# Reshaping a minibinder for a DUF4783 protein

The target is a DUF4783 domain-containing protein from Gammaproteobacteria.

Target sequence: MKNLYIILLFALSLNVYAEQSEKLEQLVKPVFELIEKGKYKNIASTALSKGAAIKYISPADLEQVDGEFENYFKIFGNYYSYKLIHEQGLKGDYWARWYLLKFERQPVVLYFEFYKPNDKWNVNALEIKTDIDDKIEEAGDYKISVIGLEDES

Starting binder sequence: DHLVRIKYRVAVRDLPYVLRALREILLEKGRLTHAFETPAGPDGYSPEEVVRRVREVFADLGQFEVRVEARLSPSGRYVEVEIRIRRRQ

Predicted starting complex, target first:
């Protein structure tokens, strides 16, 4: 009896996670479709279009943000592909995803923050990070700096 | 803005390329508003150096009014840059 109850609780938990993942994919898909077509004009507005965030941004501010995204994406050169590199959060309530975007000139991290305040997932934040090469180099330099210390044990 | 965070960082070695790309965007669109950060300090730029490089990239385009603001971030680790360019009246 206890083992069946534990298995049932795992099954319910997996179903919640699968439903969450499907909803989050629906939220990011329109953004990646624009990027894949080289249509960078409405990235932020598309990301925020179905959530509460768009209610709290003036149309003029949103247009300015969209223009800034467009300028940056034009700088990166041709787009090739993306991959999800990490995700984490509070299952069912708050989630974050880091995507690597592979552009001709440089790698870019596109970060999404999602929030479910009631019964609907929304994009709560969007961030472009273009300093991943510095972060990788810094982490590597740190790792090399301690490599001999572990061997002494 | 708690709901939307937009952070653009330009590596030290990429600044010349980015400024040249922004020039091409300006020539295409007839105006430009752009903001970014680039590393400050001995291995990076000062605010004054960034302003100078921006002015140089756009210097020959007299039909445009170029405003550039650059300042150290609160941590002092970055130069925060804002460029606003529009056609002269």
């Amino acid at each position: 009896m206890k083992n069946l109850y534990i298995i049932l609780l795992f099954a319910l938990s997996l179903n919640v996670y699968a439903e969450q993942s499907e909803k989050l994919e629906q939220l990011v898909k329109p953004v990646f479709e624009l990027i894949e077509k080289g249509k960078y004009k409405n990235i932020a507005s598309t990301a925020l279009s179905k959530g509460a965030a768009i209610k709290y941004i003036s149309p003029a501010d949103l247009e300015q943000v969209d223009g800034e995204f467009e300028n940056y994406f034009k700088i990166f050169g041709n787009y090739y592909s993306y991959k999800l590199i990490h995700e984490q959060g509070l299952k069912g309530d708050y989630w974050a995803r880091w995507y690597l975007l592979k552009f001709e000139r440089q790698p870019v991290v596109l970060y999404f923050e999602f929030y479910k305040p009631n019964d609907k997932w929304n994009v709560n934040a969007l961030e472009i990070k273009t300093d991943i090469d510095d972060k990788i180099e810094e982490a590597g330099d740190y790792k090399i700096s301690v490599i001999g210390l572990e061997d002494e044990s | 803005d708690h709901l939307v965070r937009i952070k653009y960082r330009v590596a030290v070695r990429d600044l010349p390329y980015v400024l040249r790309a922004l020039r091409e965007i300006l020539l295409e669109k007839g105006r430009l508003t752009h903001a970014f950060e680039t590393p400050a300090g001995p291995d990076g730029y000062s605010p004054e150096e960034v302003v100078r490089r921006v002015r140089e990239v756009f210097a020959d385009l007299g039909q445009f009014e170029v405003r550039v603001e650059a300042r150290l971030s609160p941590s002092g680790r970055y130069v925060e840059v804002e460029i606003r360019i529009r056609r002269r009246q």

Every structure and effect described here comes from computer prediction, not from measurement.

## 1. Binder residues Asp1, Leu3 and Ala21

Would tyrosine in place of Asp1, glutamine in place of Leu3 and arginine in place of Ala21 hurt the binder's grip?

No, predicted binding holds about steady. The starting binder has no reliable placement on the target. In this mutant, Gln3 in the first strand pairs backbones with target Leu126, and helical Arg21 hydrogen-bonds to the backbone of target Lys74, while Tyr1 finds no lasting partner. These contacts bring no clear gain, so the starting sequence remains the working design.

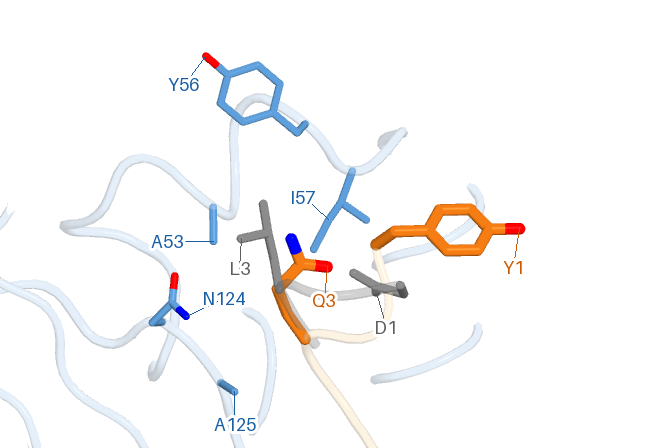
Glutamine for Leu3 and tyrosine for Asp1 near target Ala53, Tyr56 and Asn124, with old side chains gray, new ones orange and target residues blue. Only one of the repeated predictions is pictured each time, with dashes for its possible hydrogen bonds; the description keeps to bonds found in a majority of the models.

## 2. Binder residues Arg9 and Phe36

With lysine in place of Arg9 and glycine in place of Phe36, does the binder become less sticky?

Yes, it is predicted to be less sticky, and the mutant is dropped. Glycine may loosen the second strand, but neither version docks convincingly, so contacts cannot explain the loss.

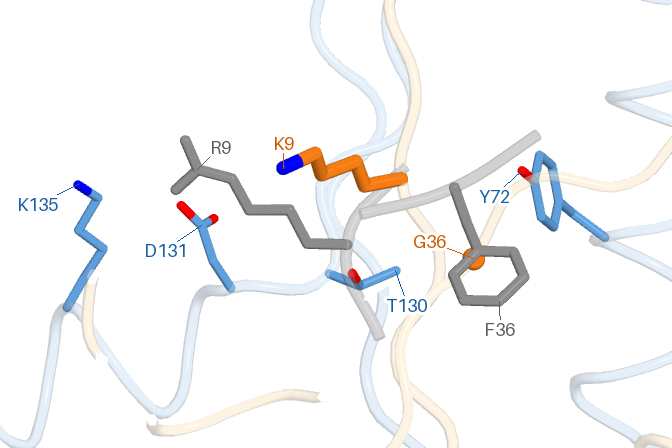
Lysine for Arg9 and glycine for Phe36, with target Tyr72, Thr130 and Asp131.

## 3. Binder residues Arg5 and His34

Is threonine in place of Arg5, with methionine in place of His34, beneficial, detrimental or neutral?

About neutral, by prediction. Thr5 forms backbone hydrogen bonds with target Leu126 and Ile128, as neighboring strands do in a sheet. Met34, in the second strand, rests against target Tyr72. The working design is unchanged.

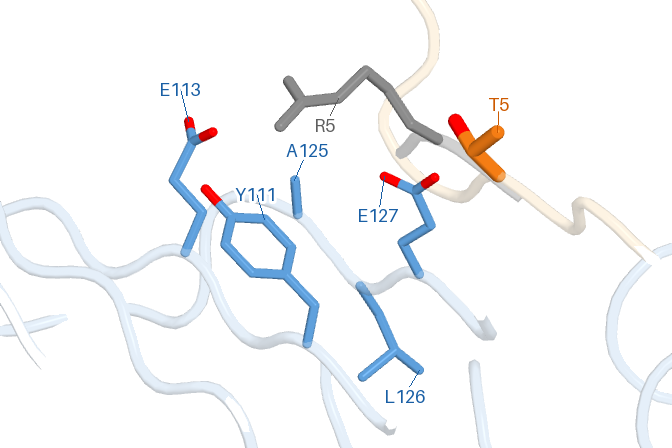
Threonine for Arg5 beside target Ala125, Leu126 and Glu127.

## 4. Binder residues Lys29 and Phe36

How do tyrosine in place of Lys29 and methionine in place of Phe36 affect the bound state?

Its predicted stability is essentially unaltered. The first helix loses a charge and the second strand a ring, but the binder's position remains uncertain. Neither substitution is kept.

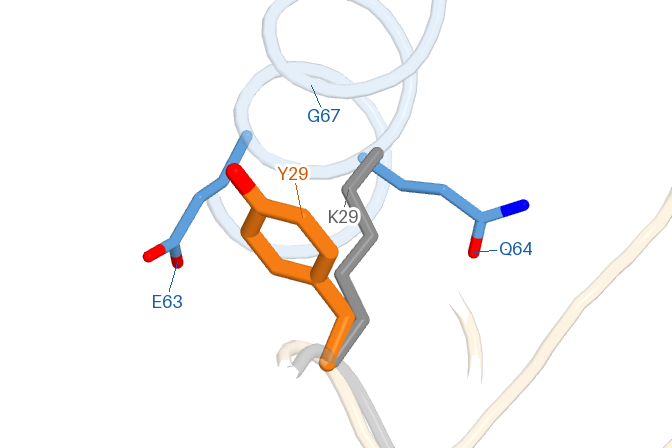
Tyrosine for Lys29 near target Glu63, Gln64 and Gly67, with the old binder overlaid on the new pose.

## 5. Binder residues Asp14, Ala35 and Val57

Would glutamate in place of Asp14, proline in place of Ala35 and alanine in place of Val57 weaken the grip?

No, binding is expected to stay much the same. These changes, in the first helix, second strand and second helix respectively, yield no dependable contacts to interpret and are set aside.

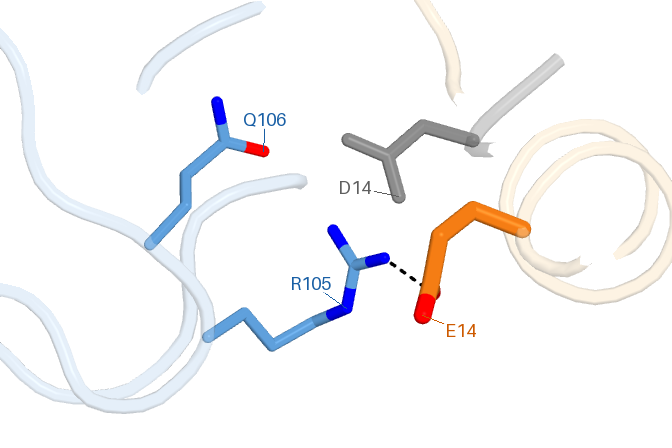
Glutamate for Asp14 near target Arg105 and Gln106.

## 6. Binder residues Arg5 and Glu28

Does the binder lose stickiness with asparagine in place of Arg5 and glutamine in place of Glu28?

Yes, the prediction worsens, and both are discarded. They remove charges from the first strand and first helix, but without a trustworthy pose the cause stays unclear.

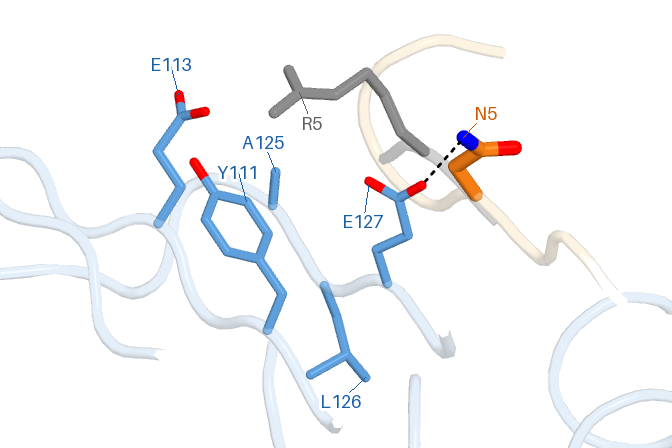
Asparagine for Arg5 near target Glu113, Leu126 and Glu127.

## 7. Binder residues Leu3, Ile6 and Val18

Are glutamine in place of Leu3, tryptophan in place of Ile6 and arginine in place of Val18 together helpful, harmful or neutral?

Harmful to predicted binding, so the working design stands. No settled pose shows why. Gln3 was tolerated in the first mutant, which casts suspicion on the bulky tryptophan in the strand or the new charge in the helix.

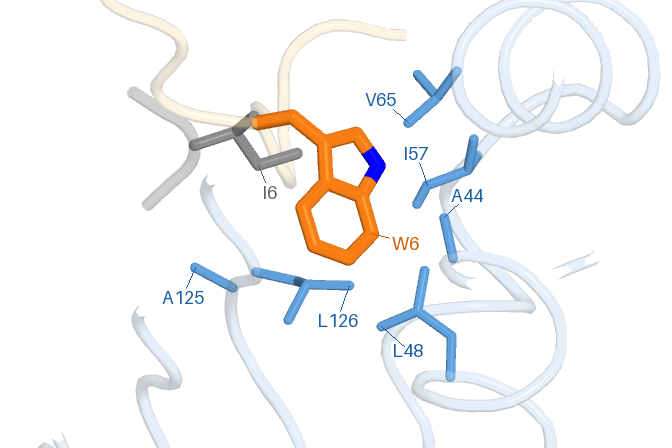
Tryptophan for Ile6 near target Leu48, Val65 and Leu126, with the old binder superimposed on the new pose.

## 8. Binder residues Leu3, Arg5 and Leu22

What do phenylalanine in place of Leu3, methionine in place of Arg5 and valine in place of Leu22 do to the bound state?

They leave it about as stable in the model, and are not retained. Phe3 lies against target Ala53 and Ile57, and helical Val22 grazes target Ile75. Met5 makes the same backbone bonds that Thr5 did, suggesting that this pairing accepts different side chains.

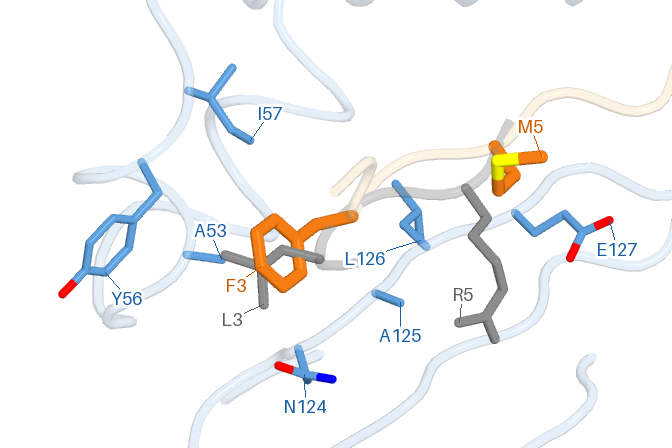
Phenylalanine for Leu3 and methionine for Arg5, with target Ala53, Ile57, Leu126 and Glu127.

## 9. Binder residues Lys7 and His34

Would aspartate in place of Lys7 and phenylalanine in place of His34 hurt the grip?

No, predicted binding improves, and this mutant becomes the working design. The binder now has a defined position. Asp7 joins the first strand's pairing through backbone hydrogen bonds to target Ile128 and Thr130, although its charge sits unfavorably near target Glu127. Phe34 nestles against target Asn71, Tyr72 and Ile75. A nonpolar ring plausibly suits that largely hydrophobic helix face better than histidine does, but neither substitution is tested alone.

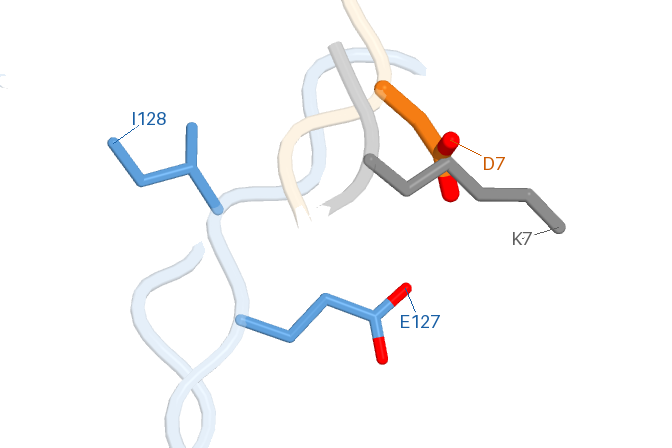
Aspartate for Lys7 beside target Glu127 and Ile128.

## 10. Binder residues Leu3, Asp14 and Lys29

With phenylalanine in place of Leu3, asparagine in place of Asp14 and tyrosine in place of Lys29, is the binder less sticky?

Yes, far less by prediction, and the mutant is rejected. The defined pose disappears. In the working design, Leu3 touches target Ala53 and Ile57, Asp14 forms a salt bridge with target Arg105, and Lys29 forms one with target Glu70. Since Phe3 fitted in the eighth mutant, losing the helix's charge pairs is a plausible cause.

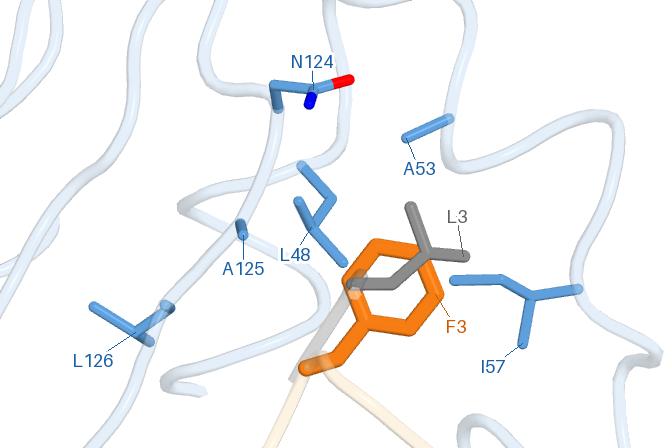
Phenylalanine for Leu3 near target Leu48, Ala53 and Ile57.

## 11. Binder residues Leu3, Arg5 and Tyr8

Is the combination of valine in place of Leu3, tryptophan in place of Arg5 and asparagine in place of Tyr8 beneficial, detrimental or neutral?

Strongly detrimental in the model, which can no longer place the binder reliably. The working design keeps all three first-strand residues. Its Arg5 forms a salt bridge with target Glu127, while Tyr8 lies against target Tyr72, Ile75 and Phe76 and hydrogen-bonds to target Gln106. Small, polar asparagine probably cannot replace that ring, though the other substitutions may share the blame.

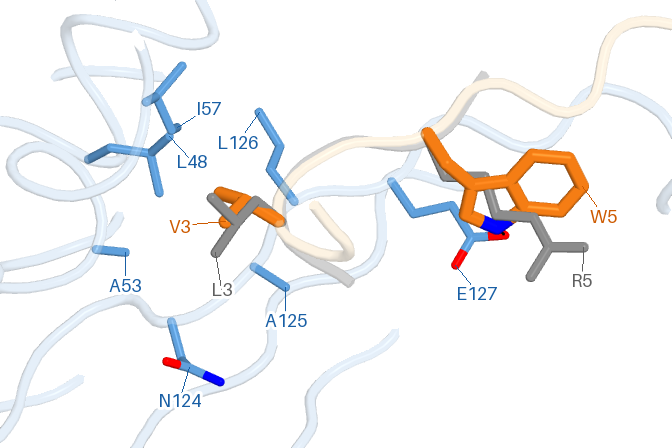
Valine for Leu3 and tryptophan for Arg5, with target Ala53, Ile57, Leu126 and Glu127.

## 12. Binder residues Leu3, Val4 and Arg71

How does the bound state respond to arginine in place of Leu3, phenylalanine in place of Val4 and glutamate in place of Arg71?

It is predicted to be greatly stabilized, and all three enter the working design. Val4 reached only target Val65 and Phe69. Phe4 keeps these and extends to target Ala44, Leu48, Ile57, Leu62 and Leu126, apparently filling a hydrophobic pocket that valine left partly empty.

Arg3 gives up leucine's contact with target Ile57, but preserves the backbone pairing and adds hydrogen bonds to target Asn124. Position 71, in the binder's third strand, stays out of steady contact. The filled pocket is the likeliest explanation, though Arg3 may contribute.

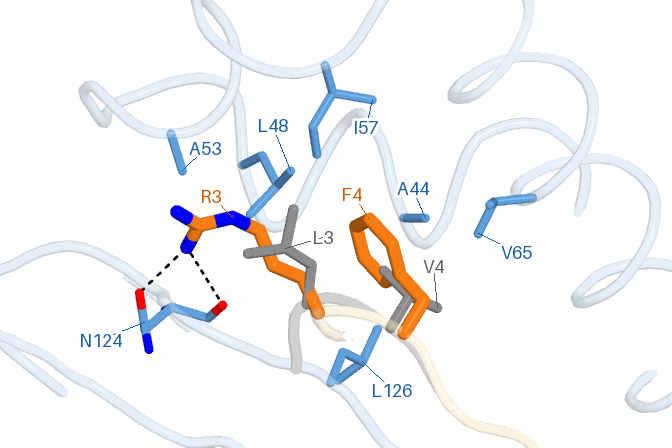
Phenylalanine for Val4 and arginine for Leu3, among target Ala44, Leu48, Ile57, Val65 and Asn124.

## 13. Binder residues Phe4 and Ile6

Would threonine in place of Phe4 and phenylalanine in place of Ile6 loosen the grip?

Yes, predicted binding weakens sharply, so neither is kept. Like valine before it, Thr4 reaches only target Val65 and Phe69. Phe6 retains isoleucine's neighbors, target Glu68, Phe69, Tyr72 and Ile128. This points to the vacated pocket, although a poor fit at position 6 remains possible.

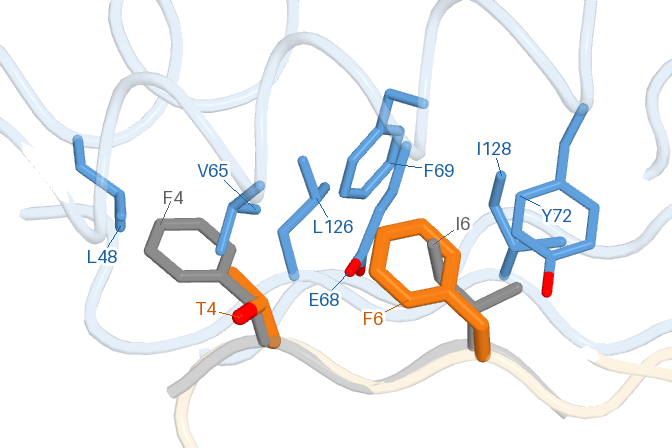
Threonine for Phe4 and phenylalanine for Ile6, with target Leu48, Val65, Phe69 and Tyr72.

## 14. Binder residues Ile6 and Val18

Do valine in place of Ile6 and tyrosine in place of Val18 make the binder less sticky?

Yes, much less according to the prediction, and the working design stays. The shorter Val6 loses touch with target Glu68. Tyr18 presses on target Ile75, which Val18 only brushed, while binder Tyr8 loses that contact. Binder Asp7 also comes near the like-charged target Asp131. The larger helix residue may be crowding a well-fitted strand, but the two effects cannot be separated.

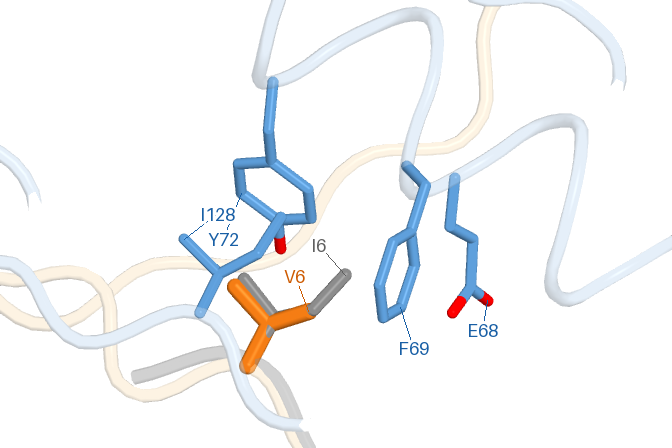
Valine for Ile6 beside target Glu68, Phe69, Tyr72 and Ile128.

## 15. Binder residues Asp1, His2 and Ala21

Are histidine in place of Asp1, proline in place of His2 and lysine in place of Ala21 favorable, unfavorable or neutral?

Favorable for predicted binding, and all three are kept. In the binder's opening loop, His2 had no stable partner, whereas Pro2 tucks against target Leu48, Ala53, Tyr56 and Ile57. Its rigid, nonpolar ring seems suited to this patch. His1 and helical Lys21, like their predecessors, only skim the target.

Nearby, binder Arg3 trades its earlier hydrogen bonds to target Asn124 for backbone pairing with that residue, and gains a salt bridge to target Glu113. Pro2 and this rearrangement probably account for the gain.

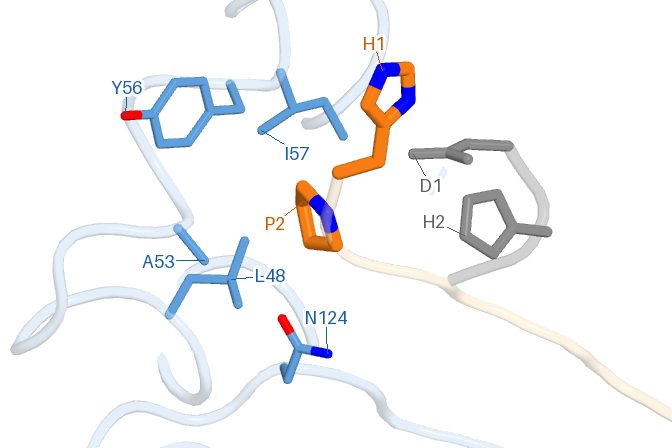
Proline for His2 and histidine for Asp1 near target Leu48, Ala53, Tyr56 and Ile57, with the old binder laid over the new pose.

## What does this target want from a binder?

The best design combines the substitutions of mutants 9, 12 and 15. It is predicted to bind far better than the start, with a confidently modelled interface.

Final binder sequence: HPRFRIDYRVAVRDLPYVLRKLREILLEKGRLTFAFETPAGPDGYSPEEVVRRVREVFADLGQFEVRVEAELSPSGRYVEVEIRIRRRQ

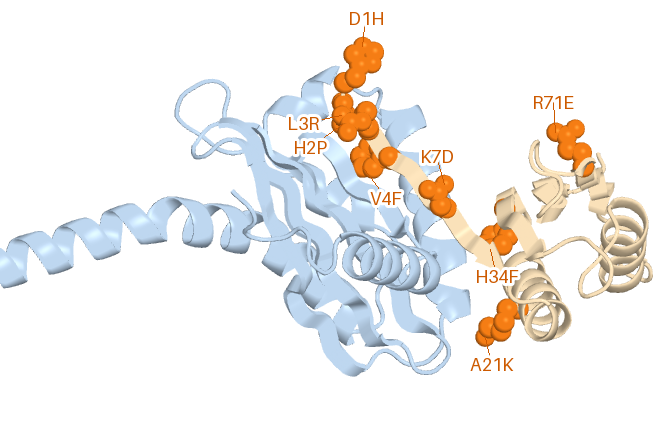
The final complex, with the target pale blue, the binder pale orange and side chains that differ from the start as orange spheres.

The predictions favor a binder strand whose backbone, at positions 3, 5 and 7, pairs with the target from Asn124 to Thr130. The intervening side chains supply hydrophobic packing: a large aromatic at 4 for the pocket, isoleucine at 6 and tyrosine at 8. Binder Pro2 covers the patch around target Tyr56, and binder Phe34 meets target Tyr72 and Ile75.

Around this core, the favored design pairs opposite charges: binder Arg3 with target Glu113, and likewise Arg9 with Asp134, Asp14 with Arg105, Glu28 with Lys74 and Lys29 with Glu70.

The predictions argue against small residues at binder positions 4 and 8, resizing Ile6, adding bulk at 18 and removing the charges at 14 and 29. Each warning comes from combined substitutions, and the best supported is to keep the pocket at position 4 filled.